The starting design is a nanobody (VHH) of 121 residues, and the prediction cannot settle on where it sits on its target, an RHS repeat protein from Chloroflexota, possibly a single domain of it. Every structure and binding effect described here comes from calculation rather than experiment.

Target sequence: MRVDVKPLTHWVIYKGYTVRFTRRSPQRTEGVLTTPEGVQVRFTYDASNRIITLPNERIRIDEYGWEVERMPYEPSNDT

Starting design: QVQLQESGGGLVQPGGSLRLSCAASGRTFGINPDSWFRQAPGKEREFVAVANRELGRTFYADSVQGRFTVSRDDAKNTVYLQMNSLKPEDTAVYYCAIERRITRYKNKIYWGQGTQVTVSS

Structure prediction before any mutation:
Amino acid sequence: MRVDVKPLTHWVIYKGYTVRFTRRSPQRTEGVLTTPEGVQVRFTYDASNRIITLPNERIRIDEYGWEVERMPYEPSNDT
Amino acid sequence: QVQLQESGGGLVQPGGSLRLSCAASGRTFGINPDSWFRQAPGKEREFVAVANRELGRTFYADSVQGRFTVSRDDAKNTVYLQMNSLKPEDTAVYYCAIERRITRYKNKIYWGQGTQVTVSS
Repeated sequence: MRVDVKPLTHWVIYKGYTVRFTRRSPQRTEGVLTTPEGVQVRFTYDASNRIITLPNERIRIDEYGWEVERMPYEPSNDT
Repeated sequence: QVQLQESGGGLVQPGGSLRLSCAASGRTFGINPDSWFRQAPGKEREFVAVANRELGRTFYADSVQGRFTVSRDDAKNTVYLQMNSLKPEDTAVYYCAIERRITRYKNKIYWGQGTQVTVSS
């Protein structure tokens, strides 16, 4: 059975982002988000724990794609 | 402290139309429901539609695209779902929802109580 990415899809839609997937596996999805302002941001998504990893934060979502927790991430450039 | 109440559900024949409403109450700025989900018996709750407030745009699940229209009335803290060309597979309990920031690190989801929509001959 394919890894369920419906939570990620709802989260993307709710934020007004668009998404381009660059790699998929049963456990892990990678790609580029485009924000409403047109900014492109690389991301990974781990379906096993529903964590979206962005450059400056990690976001846990529930089974419906709602954000339930944001976790600070080590910034490589704090600007 | 946010409460959501859906209304407008009922029994309708295939091809018919219904309009659902969801009103929010509570004392917080910007707390208006903006999303619709549905759950059929024995199935997962699934996304239906959202009226993205920041973008002024609407988004829909593929299964309802072109048949359903989400809109809102900010003065009444209400979100609507106009459902046209209804099919038996649209039969479900419909829920409105909103995500609210609780802390800088945590959000809470508020769900309505649900309203039953039954599409049957």

Residues are numbered sequentially along each chain, not by an antibody scheme. Each round makes one or two substitutions in the parent, the best design so far, and is compared with it.

## Round 1: N52S

With N52S in CDR2, the binder is predicted to hold the target less firmly. Serine is shorter than asparagine and offers fewer hydrogen-bonding groups, but neither version docks reliably, so no particular contact explains the loss. N52 stays.

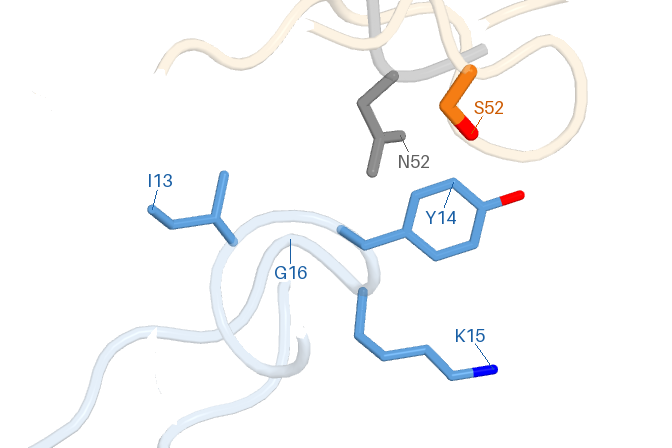
Binder substitution N52S near target I13, Y14, K15 and G16, with the old side chain in gray, the new one in orange and target residues in blue. Dashes in these pictures mark polar contacts in a single prediction; the text follows the consensus of the predictions, so the two can differ.

## Round 2: E99D and Y105R

The model suggests that E99D and Y105R, both in CDR3, leave affinity lower than before. The first shortens an acidic side chain, and the second trades an aromatic ring for a positive charge. The binder's placement remains uncertain, and neither substitution can be blamed individually. Both are dropped.

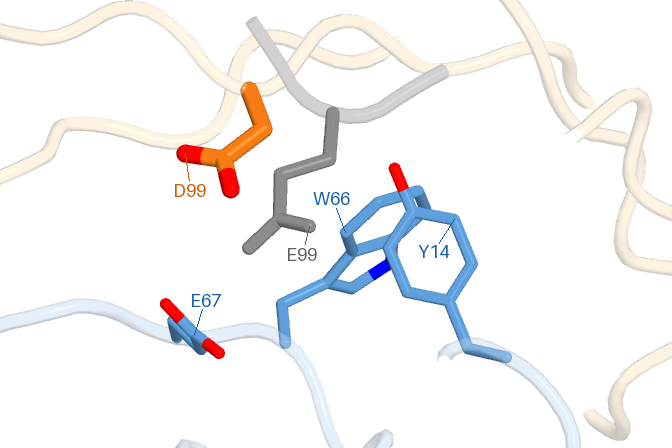
Binder substitution E99D with target Y14, W66 and E67.

## Round 3: S35Y

S35Y in CDR1 is predicted to disfavor binding. A large ring replaces a very small side chain and may be hard to accommodate, although without a dependable pose for either design this is only an inference. The starting design remains the parent.

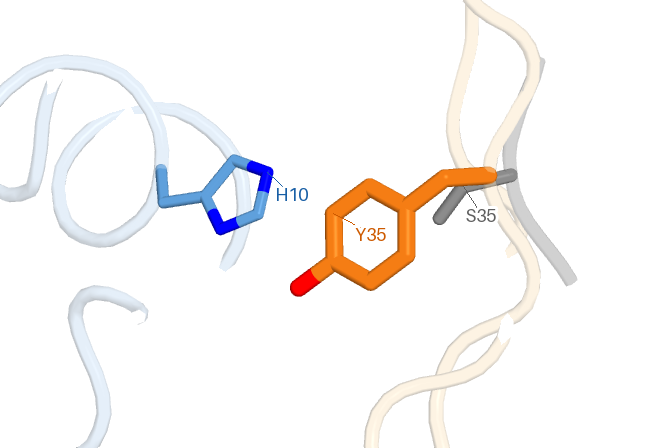
Binder substitution S35Y near target H10, with the old binder laid onto the new pose.

## Round 4: F29S and Y105R

When F29S in CDR1 is combined with Y105R in CDR3, predicted affinity improves over the parent. A well-defined pose now appears. Binder R105 forms a backbone-to-backbone hydrogen bond with R70, in a target strand, and rests against target P72, while binder S29 makes no lasting contact.

The gain cannot be assigned to either substitution alone. A backbone bond does not require arginine, and removing the phenylalanine could act indirectly through the shape of CDR1. Both are carried forward.

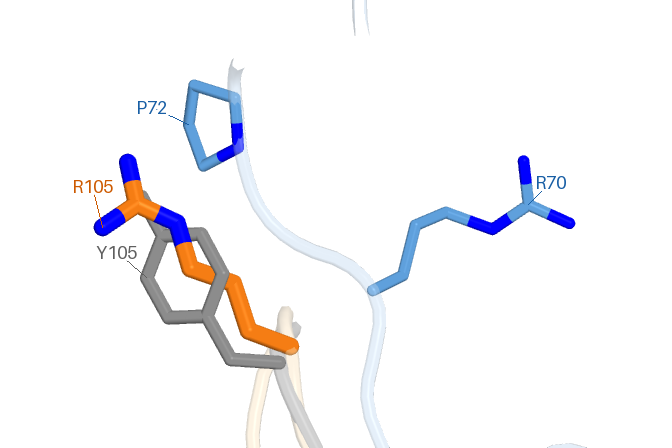
Binder substitution Y105R with target R70 and P72.

## Round 5: A97I

On making A97I in CDR3, computed binding goes down sharply. In the parent, the alanine methyl group lies against the ring of target W66; with isoleucine, the binder no longer has a reliable placement. This particular parent may be unable to absorb the extra bulk, and A97 is kept.

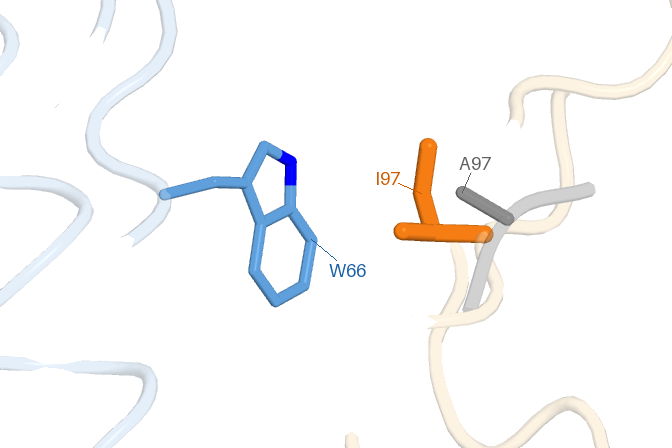
Binder substitution A97I with target W66.

## Round 6: D34E

The D34E variant, altered in CDR1, is predicted to bind worse than the parent. Binder D34 lies against target Y14 and hydrogen-bonds to it. Glutamate keeps the charge but reaches one carbon farther, which may spoil that geometry, and the pose becomes uncertain. The substitution is discarded.

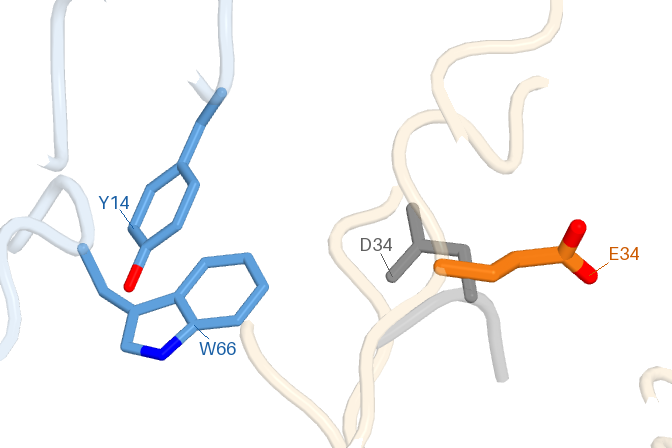
Binder substitution D34E with target Y14 and W66.

## Round 7: P33A

With P33A in CDR1, the modelled binder holds the target much more firmly. The proline had no persistent contact, whereas the alanine sits against target W66. The surrounding interface also rearranges. Binder D34 loses its hold on target Y14, while binder E99 gains a hydrogen bond to that tyrosine and binder F59 settles against it. Binder L55 leaves target G16.

Proline restricts the backbone, so its removal plausibly lets the binder fit more closely around the two aromatic residues. This variant becomes the parent.

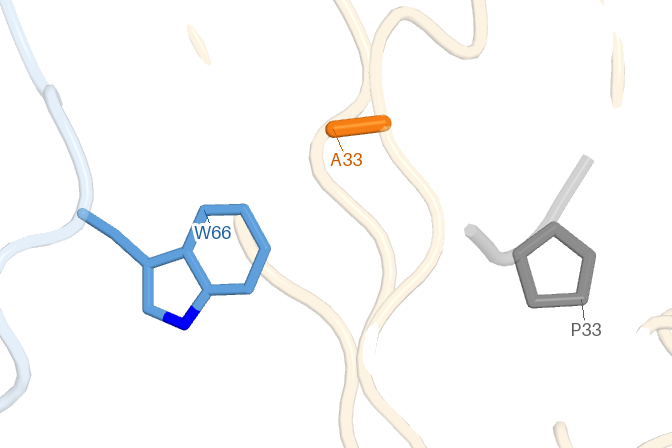
Binder substitution P33A with target W66, the old binder laid onto the new pose.

## Round 8: D34M

The model suggests that D34M in CDR1 raises affinity. In this parent, neither aspartate nor methionine keeps contact with the target, but after the substitution binder A33 also reaches target Y14, and binder L55 meets target K15. The benefit therefore seems indirect: a nonpolar residue may support the loop better than a charge that has lost its partner on the target. M34 is carried forward.

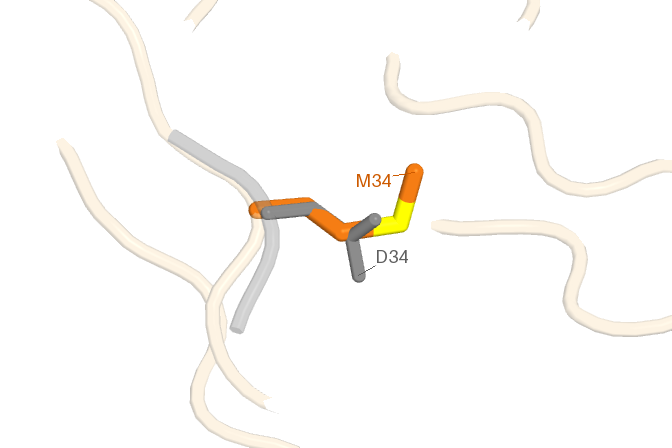
Binder substitution D34M, with no target residue close enough to be drawn.

## Round 9: A97I

A97I in CDR3, made on the current parent, has a roughly neutral influence on predicted binding. Isoleucine touches target W66 just as alanine does. The same substitution was very costly in round 5, so P33A and D34M appear to have made the interface more forgiving. The added bulk brings no evident benefit, and A97 stays.

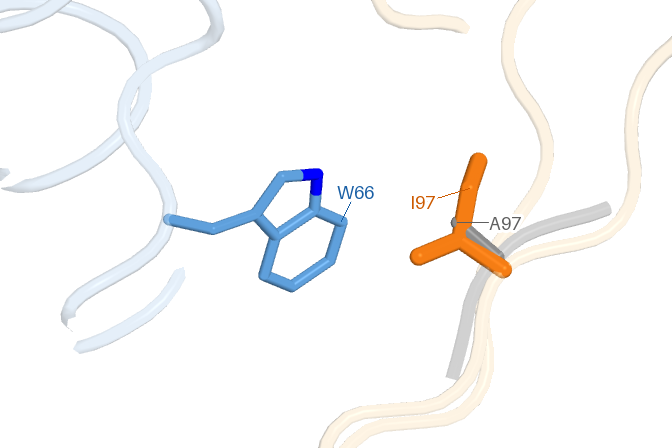
Binder substitution A97I in the current parent, with target W66.

## Round 10: R100Q

After R100Q in CDR3, predicted affinity remains about that of the parent. Neither side chain engages the target consistently, which may be why the positive charge is dispensable. The parent keeps R100.

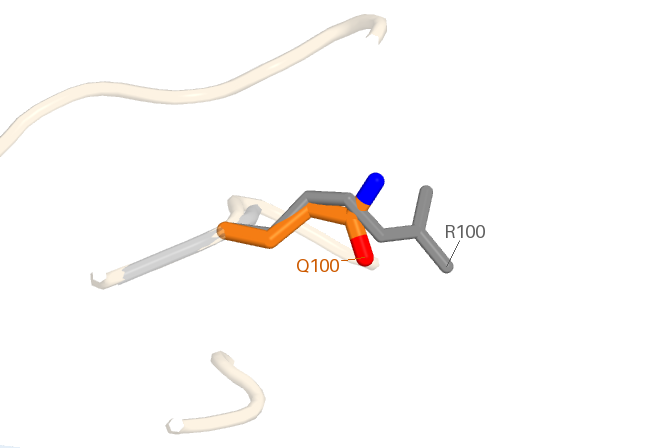
Binder substitution R100Q, with no target residue near enough to show.

## Round 11: T58S

With T58S in CDR2, computed binding essentially stays put. The substitution removes only a methyl group, at a position that has no regular contact with the target before or after. T58 is retained.

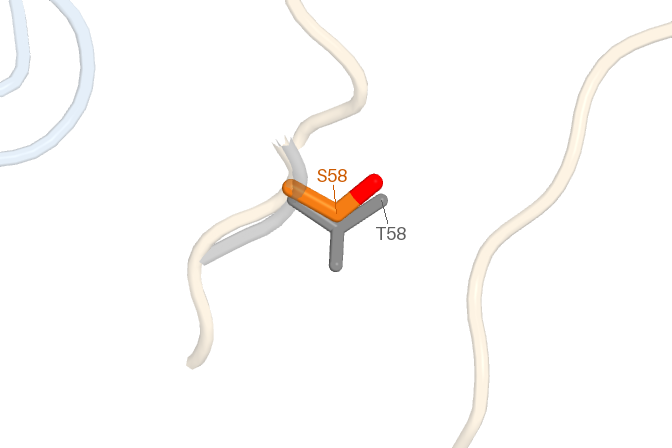
Binder substitution T58S, with no target residue within drawing range.

## Round 12: V50F

The V50F variant, altered in CDR2, is predicted to bind far worse than the parent. The compact valine fits against target Y14, which binder A33, F59 and E99 also touch. A phenyl ring probably overfills this closely surrounded site, and the defined pose is lost. V50 stays.

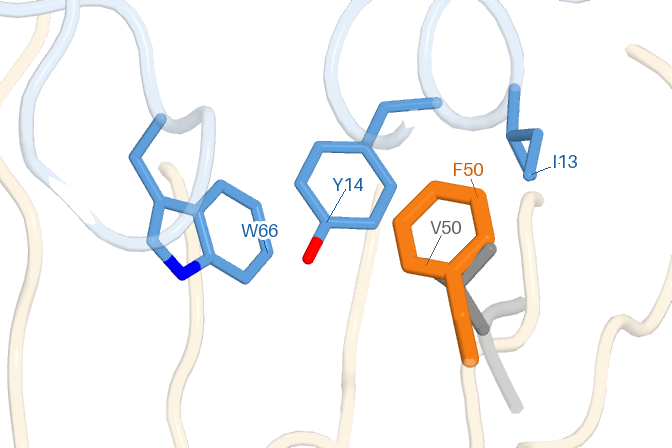
Binder substitution V50F with target I13, Y14 and W66.

## Round 13: R105K

With R105K in CDR3, the binder is expected to hold the target about as firmly. Lysine preserves the charge and the backbone hydrogen bond to target R70, and it leans on R70 where arginine leaned on target P72. This exchange appears to matter little, and the parent is unchanged.

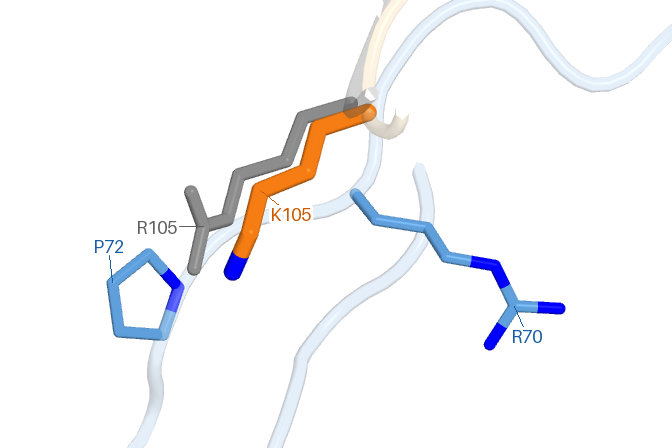
Binder substitution R105K with target R70 and P72.

## Round 14: S35I

The model suggests that S35I in CDR1 leaves affinity much lower than before. The serine lies directly against target W66, and with the larger, branched isoleucine the binder cannot be placed reliably. Together with S35Y in round 3, this points to a position with little spare room, though loss of the serine hydroxyl could also contribute. S35 is kept.

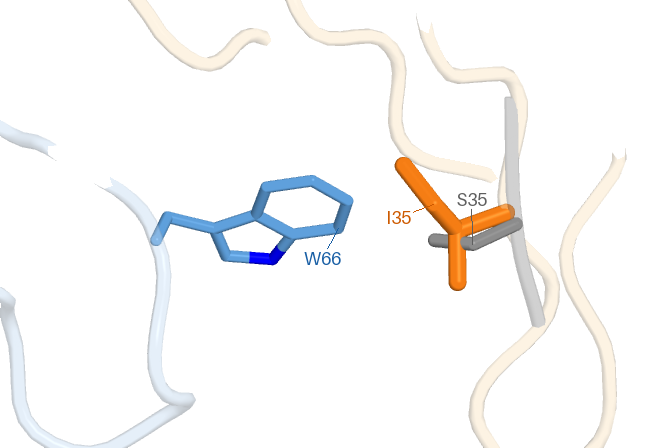
Binder substitution S35I with target W66.

## Round 15: L55F and I109F

Together, L55F in CDR2 and I109F in CDR3 strongly disfavor binding in the model. In the parent, binder L55 touches target K15 and P36, and binder I109 lies against target W66. With rigid rings at both positions, the pose becomes uncertain. Crowding is a plausible cause, but either substitution or both could be responsible, and neither is kept.

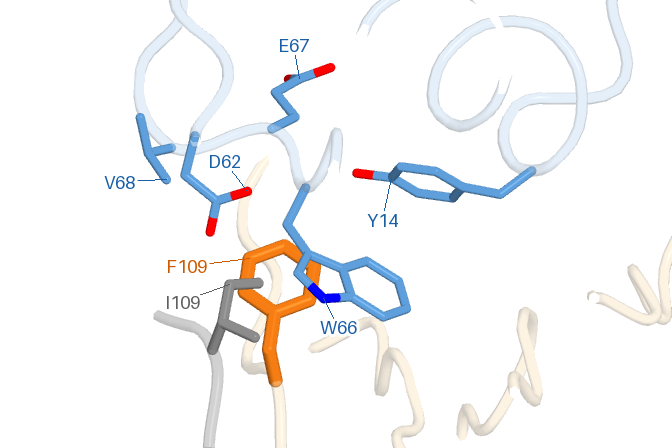
Binder substitution I109F with target Y14, D62, W66, E67 and V68.

## Round 16: R105L

After R105L in CDR3, the parent's predicted affinity is broadly retained. Leucine keeps both the backbone hydrogen bond to target R70 and the contact with target P72. The positive charge thus seems unnecessary, since a plain hydrocarbon side chain serves about as well. R105 remains.

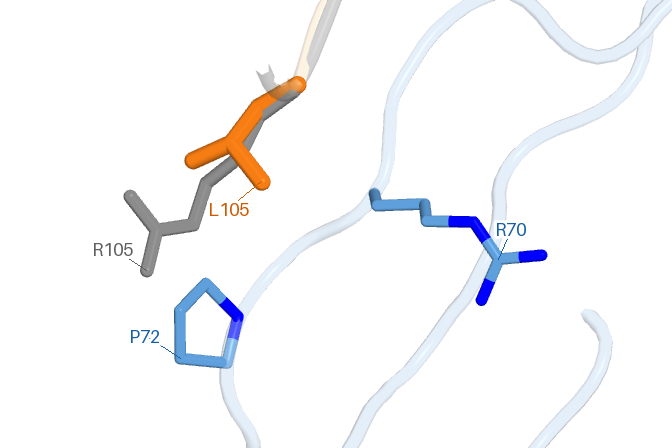
Binder substitution R105L with target R70 and P72.

## Round 17: R105Y

When R105Y restores the original CDR3 residue, computed binding stays about where it was. The backbone hydrogen bond to target R70 persists, and the tyrosine lies against both R70 and P72. Arginine is therefore not needed in this parent. That hints that F29S mattered more in round 4, although the background has since changed. The parent keeps R105.

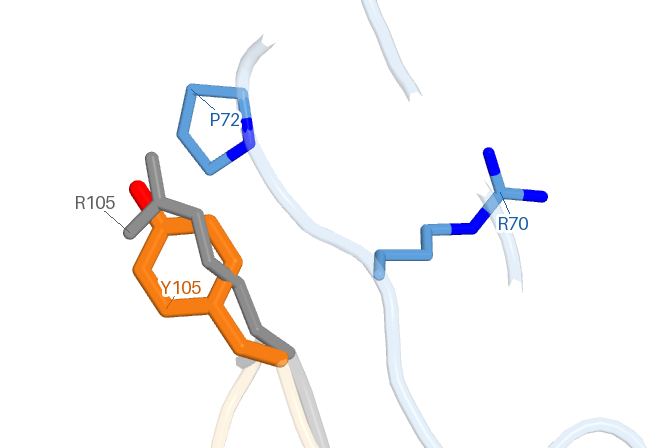
Binder substitution R105Y with target R70 and P72.

## What the target asks of a binder

The best design is the one from round 8, carrying F29S, P33A, D34M and Y105R. It is predicted to bind far better than the starting design, and its modelled interface is well defined.

Final design: QVQLQESGGGLVQPGGSLRLSCAASGRTSGINAMSWFRQAPGKEREFVAVANRELGRTFYADSVQGRFTVSRDDAKNTVYLQMNSLKPEDTAVYYCAIERRITRRKNKIYWGQGTQVTVSS

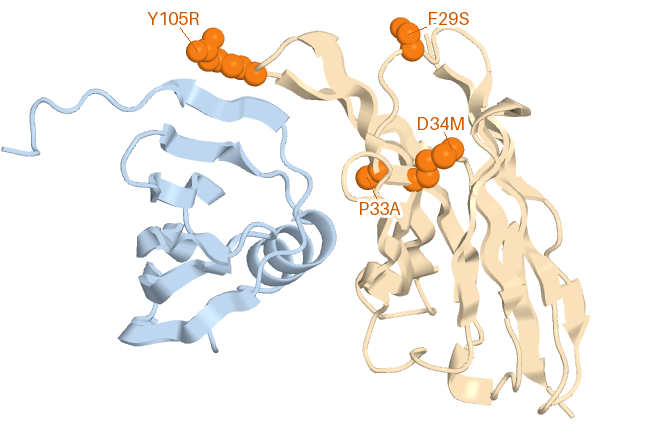
The final complex, with the target in pale blue, the binder in pale orange and the side chains that differ from the start as orange spheres.

The predictions favor a close fit around two aromatic target residues, Y14 in a helix and W66 in a loop. Binder A33 and E99 touch both, with E99 hydrogen-bonding to Y14. Binder V50 and F59 also meet Y14, and binder N52 hydrogen-bonds to its backbone, while binder S35, A97 and I109 gather around W66. The favored side chains are small at 33 and 35, and compact and aliphatic at 50. Just behind this surface, methionine is preferred to aspartate at 34 once A33 is present.

The binder's framework extends the interface. Its F37, F47 and W111 together cover target H10, I13, Y64 and W66, and its E44 forms a salt bridge with target K6, though none of these was varied. CDR3 runs along a target strand, with backbone hydrogen bonds from binder N107 to target V68 and from binder position 105 to target R70. Position 105 accepts arginine, lysine, leucine or tyrosine alike, and the substitutions at the noncontacting positions 58 and 100 make little difference.

Above all, the predictions disfavor proline at binder position 33 and added bulk near the two target rings: isoleucine or tyrosine at 35, phenylalanine at 50, and the paired phenylalanines at 55 and 109. Isoleucine at 97 is at best tolerated, so alanine is the safer choice.